Designing a minibinder against a bacterial amidohydrolase-related protein

The target is a bacterial protein with an amidohydrolase-related domain, and the sequence used may be just one domain of it. The site spans helices, strands and loops, mixing hydrophobic and charged side chains.

Target sequence: MWGYAAVAGLQAMRLICSGLFDRYPGLKIILGHMGESIPYWMWRIDNRWRNVGIGVTPDPVIDKLRKKPSQYFKENFYITTSGMFWEPALQFCCQVLGADRILFAVDYPPESNRVATEFIESVTMINSDKEKICHLNAEKLFKL

Starting binder, 84 residues: SVIVLDDDDDGWEAREYRNEDSGATLRVFLRRSEDGEEVSLIIVLDDDDVDVTVDDIDEFLEDNDDDANSLADVLNPPEVRVIR

Predicted complex (target, then binder):
Amino acid sequence: MWGYAAVAGLQAMRLICSGLFDRYPGLKIILGHMGESIPYWMWRIDNRWRNVGIGVTPDPVIDKLRKKPSQYFKENFYITTSGMFWEPALQFCCQVLGADRILFAVDYPPESNRVATEFIESVTMINSDKEKICHLNAEKLFKL
Amino acid sequence: SVIVLDDDDDGWEAREYRNEDSGATLRVFLRRSEDGEEVSLIIVLDDDDVDVTVDDIDEFLEDNDDDANSLADVLNPPEVRVIR
């Protein structure tokens, strides 16, 4: 179970480290499960990237990245609530990323729309952030 | 309200590209501007698509970035075009 989240998070990090977003700065990635633990590890990822010459096998593409990994994650990714209807994770990701990068989503049919709706309605946060997460962010992203 | 990303009338197309060798599935949302000059591309990663690699994405983008072929693909069956 946790192994799936680790693999998906690793894929997202591989995309960042490949230089993909320097080649395609307008490309956006939607990543479920509140960012596959990446927001939790974000400081450590940047810290290890800064120290890439210390015990880490260098990759010429990684050494030439224009930004630190957290900047690509904040700029080219949106994260969603799918698979993670848990207020502490949502609040943490709001603190680390800001509400502008979070989308309310449900992995239907495996997940219940009712359970997801009850979750997001019950969360304690300012209304402007809740409106962003519930619909405004997606409307802006998809130009609706 | 919640926005679900399926094929709709706002000019967004939903596609799945499957790498036959790896079995990886790439889920893509593509939108063309009204004048056809710009293309937006959004890629969705989740646990069910765990075998997606950088090479799969680069190949997909290069195949749809070929001046000789990418416009023909966009005008026929649903296809993908990279915004530059």

All structures and binding outcomes here come from computer prediction, not from measurement. Each mutant carries replacements in the binder and is compared with the incumbent, the best design so far. The first incumbent is the starting binder, which has no reliably predicted placement on the target.

1. What happens to affinity for the target when D7V/D21R/V50A/D58E is introduced into the binder? Result: Predicted affinity rises, and the mutant becomes the incumbent. It now has a defined placement, with Glu58 in the binder's first helix forming a salt bridge to target Arg23. Binder loop residue Ala50 grazes target Val7 and Gln11, while the other two replacements make no lasting contact. The bridge plausibly helps, but the four share the credit.

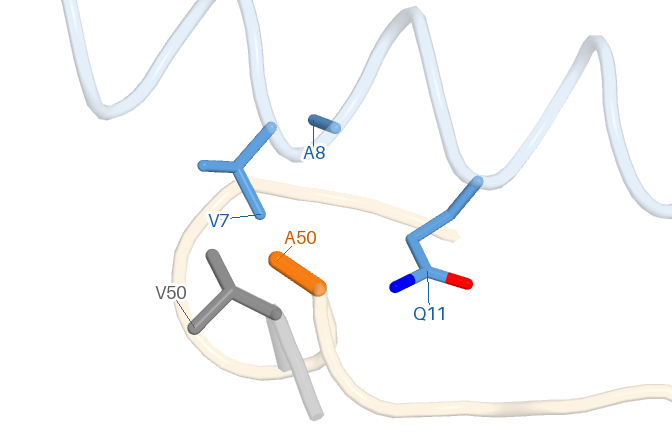
V50A beside target Val7, Ala8 and Gln11, with the old side chain gray, the new one orange and target residues blue. The close-ups each come from a single predicted structure, whose polar contacts are dashed; a bond that most other predictions lack is treated as absent in the text.

2. Is the interaction likely to be reinforced by I43E/D47E/A50V? Result: No, it is likely undermined severely, and the incumbent stays. The mutant cannot be placed reliably. In the incumbent, binder Ile43, in the fourth strand, lies against target Leu27 and Ile29 and hydrogen-bonds backbone to backbone with target Lys28 and Ile30. A charge in this hydrophobic spot is the likeliest culprit, though D47E also keeps an acid where the binder approaches target Glu36.

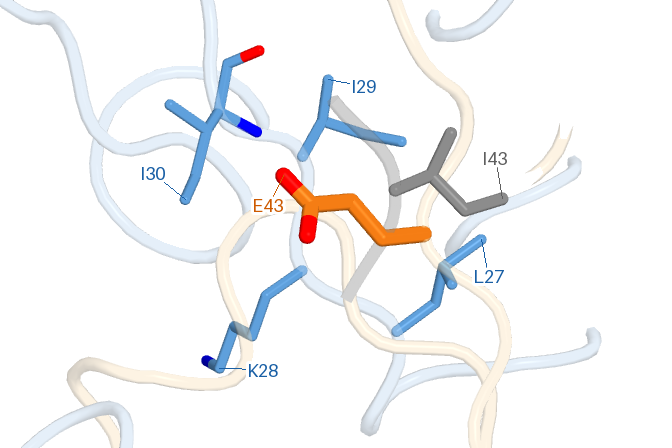
I43E laid onto the earlier design's pose, with target Leu27, Lys28, Ile29 and Ile30.

3. If we introduce D49T/E62R/S70D, should we expect the binder to improve? Result: Yes, improvement is expected, and all three are kept. None of these positions holds a contact before or after, so the effect seems indirect. The binder shifts: its Phe29 meets target Phe142, its Val52 backbone hydrogen-bonds to target Gln11, and its Glu58 reaches target Leu20.

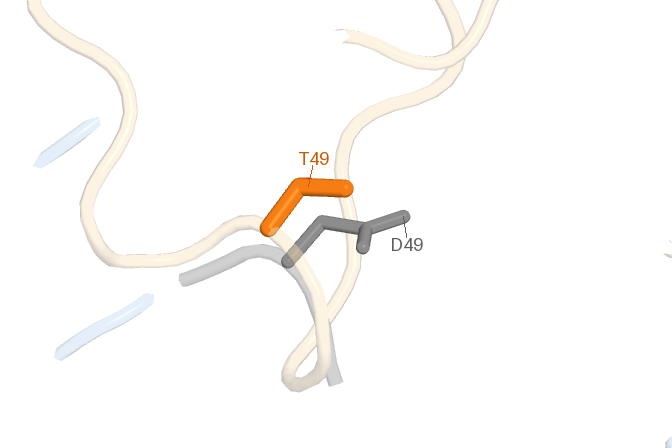
D49T, with no target residue close enough to draw.

4. Give a verdict on R81Q: tighter, looser or the same binding? Result: About the same by prediction, so the incumbent stays. Arg81, in the binder's fifth strand, rests on target Phe104, and glutamine gives up that contact. Binder Ala50 meanwhile gains one with target Ala8. The arginine appears dispensable here.

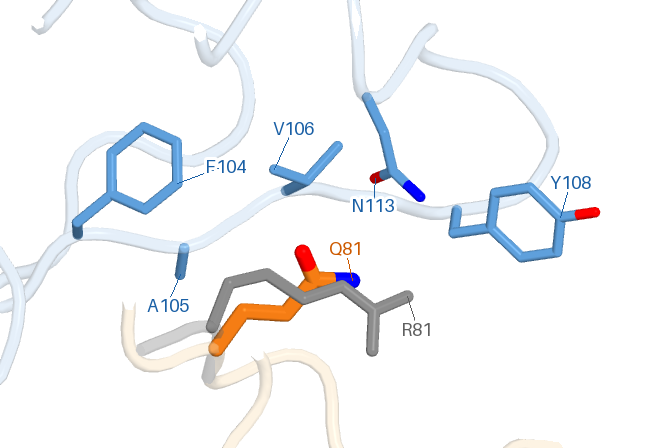
R81Q near target Phe104, Val106 and Tyr108.

5. In which direction does S40E push binding? Result: Upward in the prediction, giving a new incumbent. Ser40, in the binder's fourth strand, only brushes target Lys143, whereas the longer, negative glutamate forms a salt bridge with it. That pairing probably explains the gain, which comes despite binder Ile83 losing its packing against target Cys134.

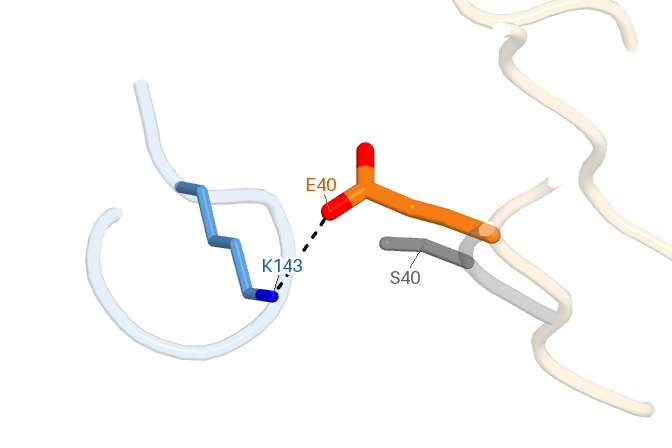
S40E with target Lys143.

6. What happens to affinity with V2I/E58Q/E79R? Result: Predicted affinity falls, and the mutant is dropped. Ile2, in the binder's first strand, gains a contact with target Phe104, and binder position 79 stays out of contact. Neutral Gln58, however, loses the binder's salt bridge to target Arg23 and its close fit against target Leu20 and Tyr24, which probably outweighs the gain.

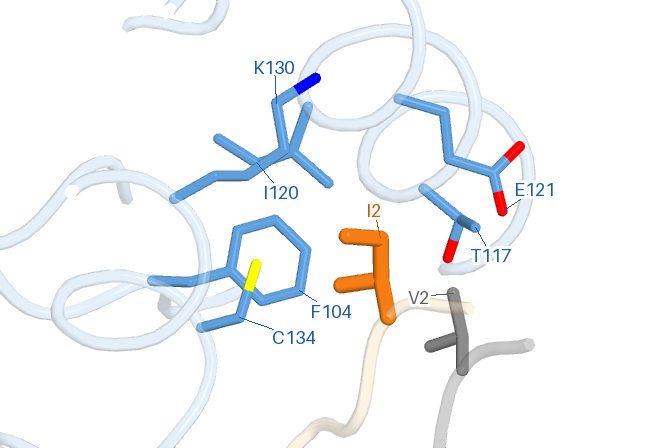
V2I near target Phe104, Thr117 and Ile120.

7. Is the interaction likely to be reinforced by D46N? Result: No, it is likely undermined, and the incumbent stays. This binder loop position skims target Ala8 with either side chain, and binder Leu5 even gains a contact with target Leu144. The contacts do not explain the decline.

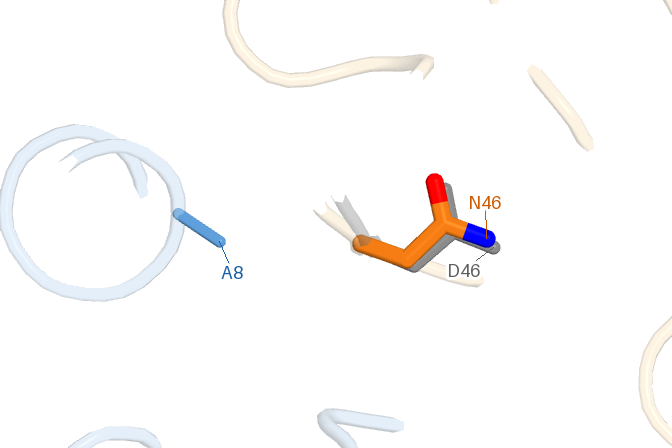
D46N beside target Ala8.

8. Should we expect R27T/L41V/R81E to improve the binder? Result: No, expect a decline, so none is kept. Binder position 27 stays clear of the target, and position 41 still just brushes target Leu27 and Lys28. Binder Glu81 loses arginine's faint touch on target Val106 and Tyr108. Elsewhere, binder Phe29 leaves target Ile30 while two other hydrophobic contacts form, so no single cause stands out.

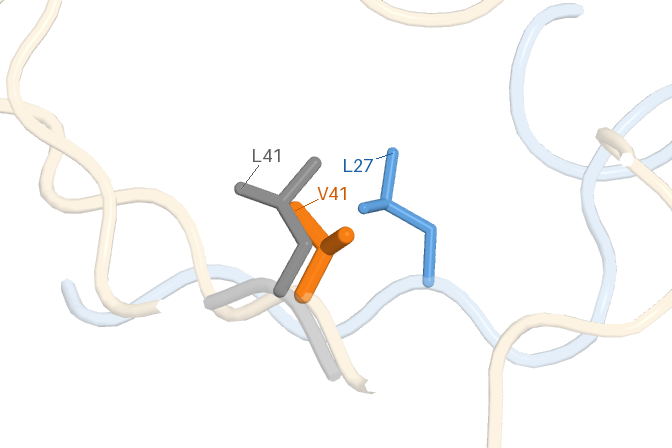
L41V beside target Leu27.

9. Does A68P make binding tighter, looser or the same? Result: The same, as modelled, and the incumbent stays. Neither residue engages the target from this binder loop, which seems to tolerate proline's rigidity.

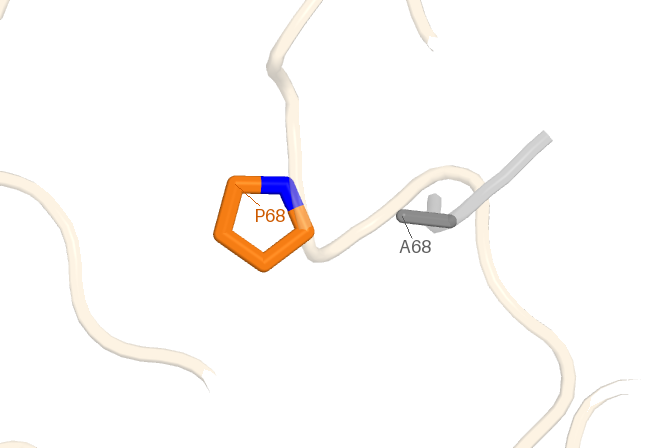
A68P, with the old binder laid onto the new pose and no target residue near enough to draw.

10. In which direction does L5F/L45F/L61A/R84Y push binding? Result: Steeply downward in the prediction, and the mutant is dropped. Both phenylalanines touch more of the target: binder Phe5 spreads over target His135, Ala138, Glu139 and Leu144, and binder Phe45 adds target Leu15 and Ile29. But binder Ala61 no longer reaches target Tyr24, and binder Tyr84 forfeits the salt bridge to target Glu139. Those losses may dominate, or the rings may fit poorly.

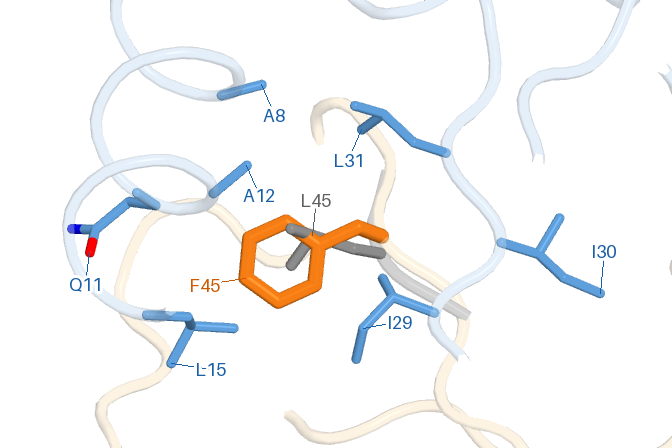
L45F among target Gln11, Ala12, Leu15, Ile29 and Leu31.

11. What happens to affinity with L41V/D46N/V52A? Result: Predicted affinity rises, and all three enter the incumbent. Their own contacts change little, and binder Ala52 keeps the hydrogen bond to target Gln11, which needs only backbone. Nearby, binder Leu45 gains target Leu15 and Ile29, suggesting better seating. D46N is unfavorable alone and L41V appears in an earlier losing mutant, so context evidently matters.

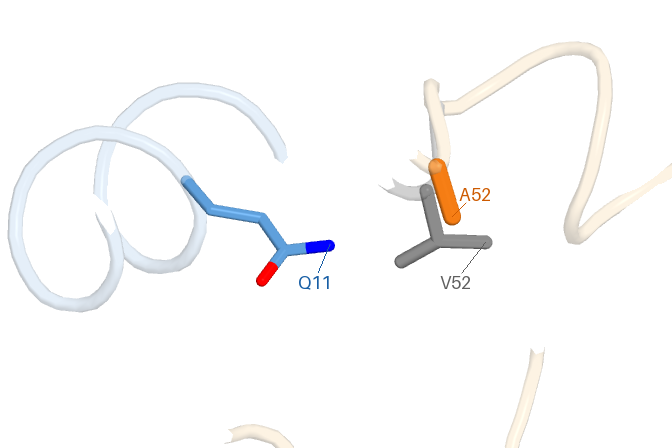
V52A beside target Gln11.

12. Is the interaction likely to be reinforced by F29M/E58W/I83E? Result: No, it is likely undermined, and the incumbent stays. Binder Trp58 covers more surface and hydrogen-bonds to target Ser18, but cannot form the salt bridge to target Arg23. Binder Met29 loses target Ile30 and Phe142, while binder Glu83 loses target Phe104 and the backbone pairing with target Cys134. The binder shifts, plausibly because these hydrophobic anchors are gone.

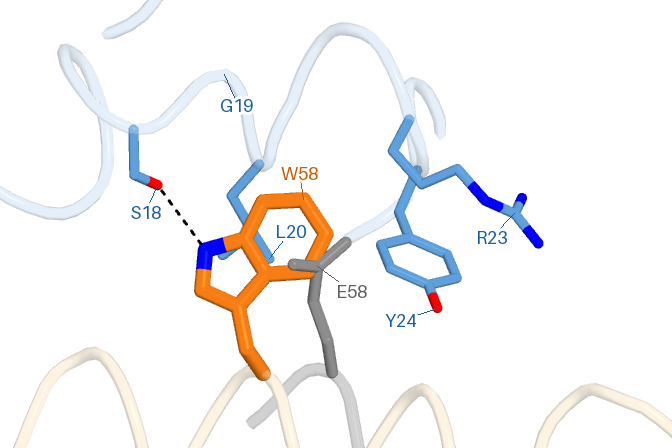
E58W with target Ser18, Gly19, Leu20, Arg23 and Tyr24.

13. If we introduce L5S/T49I/R62T, should we expect improvement? Result: No, expect a large decline, and the mutant is discarded. Small, polar Ser5 loses the binder loop's hydrophobic contact with target Leu144. Binder Ile49 lacks the backbone hydrogen bond that threonine by now makes to target Gln11, while binder position 62 still grazes target Tyr24. Either loss could contribute.

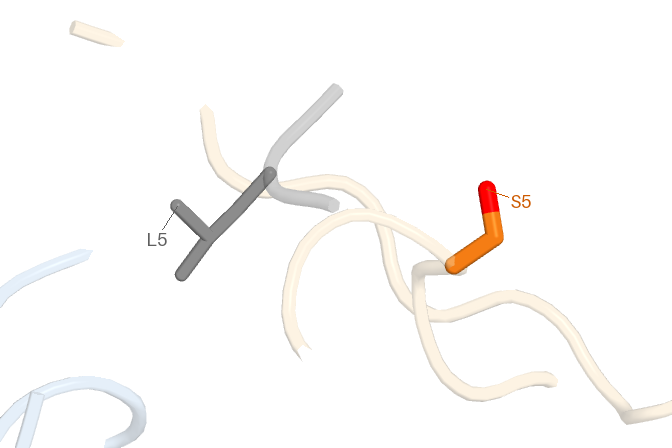
L5S, with the old binder laid onto the new pose and no target residue near enough to draw.

14. Give a verdict on I42Y/L61V/P77L: tighter, looser or the same? Result: Much looser by prediction, with no dependable placement, so the incumbent stays. There, binder Ile42 nestles among target Ile30, Leu141 and Phe142, a space that may be too tight for tyrosine. Valine may also be too short to replace binder Leu61 against target Tyr24 and Leu27. Binder Pro77 has no contact to lose.

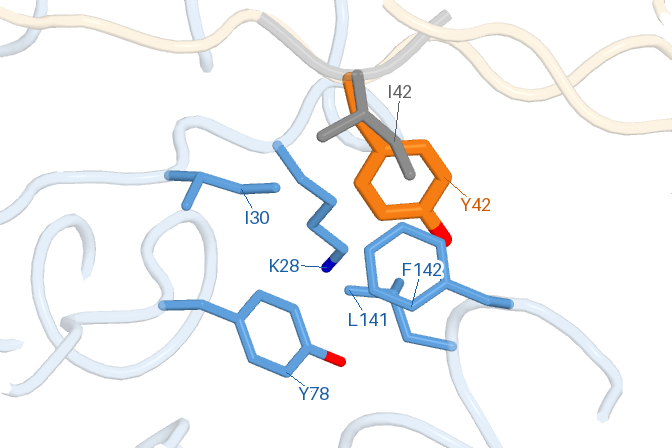
I42Y near target Lys28, Ile30, Leu141 and Phe142.

15. In which direction does A72E push binding? Result: Nowhere; predicted binding stays put, as does the incumbent. This binder loop position has no lasting target contact either way, so the new charge presumably finds no partner.

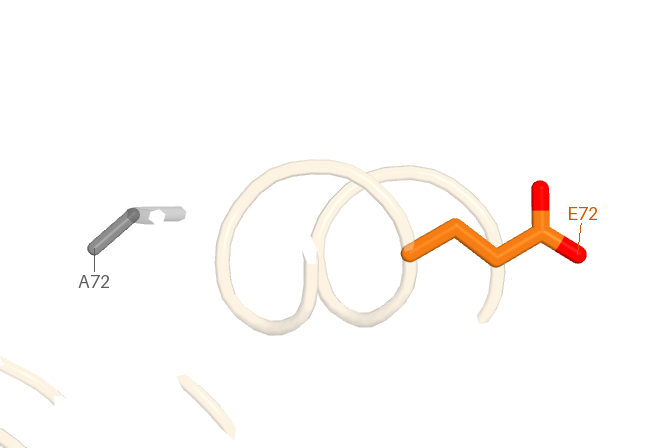
A72E, with the old binder laid onto the new pose and no target residue near enough to draw.

16. What happens to affinity with L5K/L61I/V82S? Result: Predicted affinity falls, and none is kept. Binder Lys5 still lies against target Leu144, but binder Ile61 holds only target Tyr24, letting go of Leu27, and binder Ser82 loses target His135. Binder Val54 and Ile57 also leave target Leu20. Thinner hydrophobic packing is a reasonable explanation.

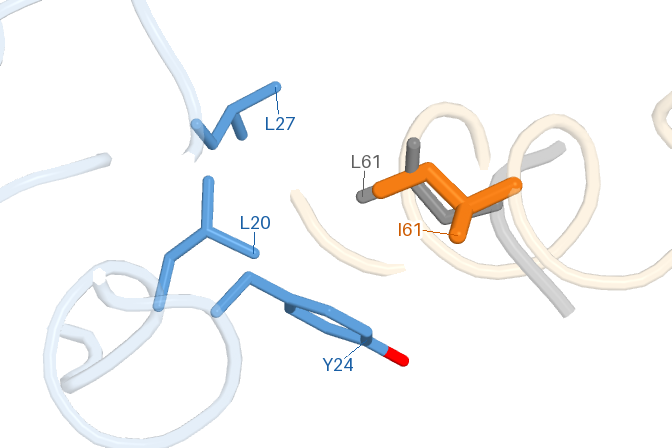
L61I near target Leu20, Tyr24 and Leu27.

17. Is the interaction likely to be reinforced by V2L/I3L/D10G? Result: Yes, it is likely reinforced, and this mutant takes over as incumbent. Binder Leu2 trades target Thr117 for Phe104 and Asn113, while binder Leu3 makes no contact. Gly10 has only a light touch on target Leu144, but may let the binder's loop settle, since binder Leu5 gains target Ala138 and Glu139. No one replacement can be credited.

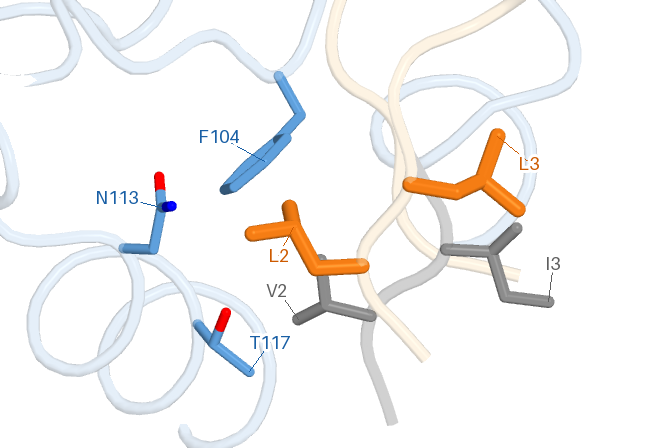
V2L and I3L near target Phe104, Asn113 and Thr117.

18. Should we expect D9A/W12F/I57V to improve the binder? Result: No, expect no meaningful change, and the incumbent stays. Binder Phe12 cannot make tryptophan's hydrogen bond to the backbone of target Phe142, but still leans on that residue and adds target Lys143, perhaps an even trade. Binder Val57 keeps target Leu15, and binder position 9 remains marginal.

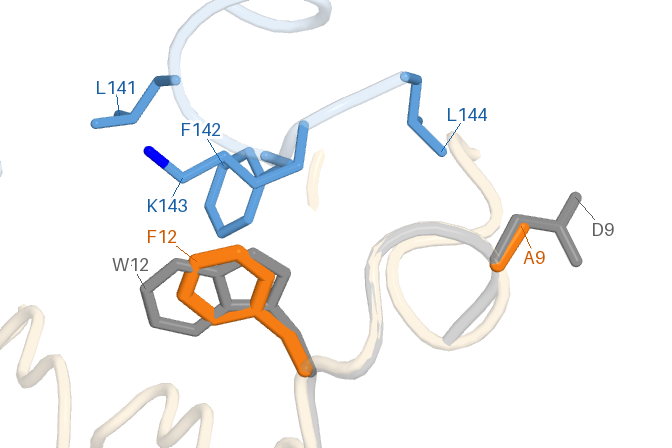
W12F and D9A near target Leu141, Phe142, Lys143 and Leu144.

19. Does D9A/T49S/R81E make binding tighter, looser or the same? Result: Far looser, as modelled, so the incumbent stays. Binder Ser49 loses the backbone hydrogen bond to target Gln11, and binder Glu81 loses target Tyr108. The binder's neighboring Val80 and Val82 also lose target Phe142 and His135. D9A is tolerated in the previous mutant, so suspicion falls on the other two.

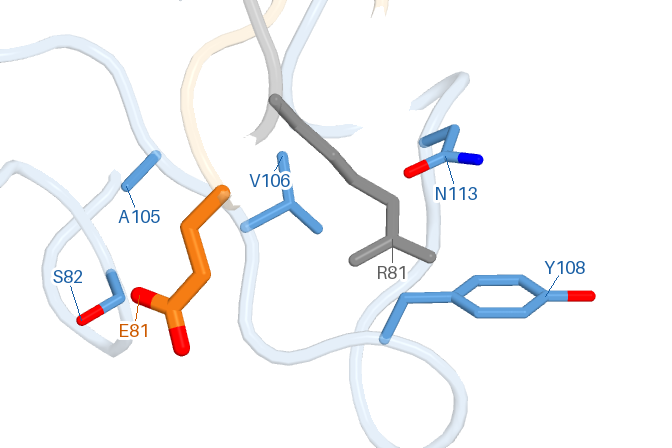
R81E near target Val106, Tyr108 and Asn113.

The best design overall is mutant 17, which accumulates the replacements of mutants 1, 3, 5, 11 and 17. It is predicted to bind far better than the starting binder, with a confidently modelled interface.

Final binder: SLLVLDVDDGGWEAREYRNERSGATLRVFLRRSEDGEEVEVIIVLNDDTADATVDDIEEFLRDNDDDANDLADVLNPPEVRVIR

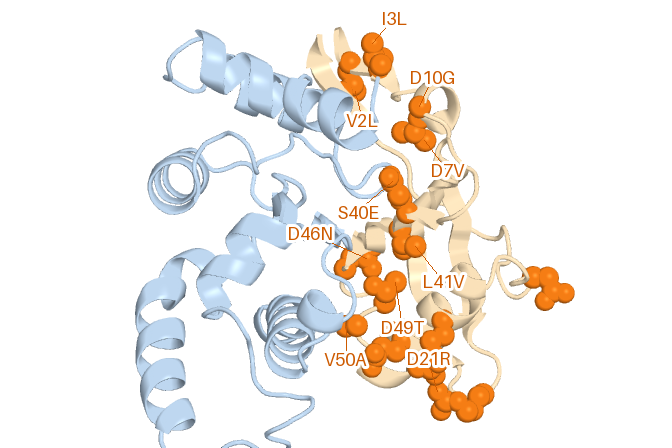
The whole final complex, with the target pale blue, the binder pale orange and side chains that differ from the start as orange spheres.

What does this target want from a binder? The predictions favor a hydrophobic strand paired backbone to backbone with target Lys28 and Ile30, with aliphatic side chains like binder Ile42, Ile43 and Leu45 covering target Leu27, Ile29, Ile30, Leu31 and Phe142. Beside it, they favor a helix offering Glu58 to target Arg23 and Leu61 to target Tyr24 and Leu27, and a loop whose backbone bonds to target Gln11 at binder Thr49 and Ala52.

On the other flank, they favor hydrophobic binder residues: Leu2 and Ile83 for target Phe104, Leu5 for target Leu144, Val82 for target His135, and aromatics at 12 and 29 for target Phe142. Binder Arg84 complements target Glu139. Glutamate at binder position 40 is the only improvement isolated to one replacement, although its bridge to target Lys143 is not among the final design's contacts.

The predictions disfavor mutants that put acids at binder positions 43, 81 or 83, add bulk at 42, or give up Leu5, Thr49, Glu58 or Leu61. Those replacements all come in groups, so individual blame remains an inference. Single replacements at binder loop positions 68 and 72, away from the target, make little predicted difference.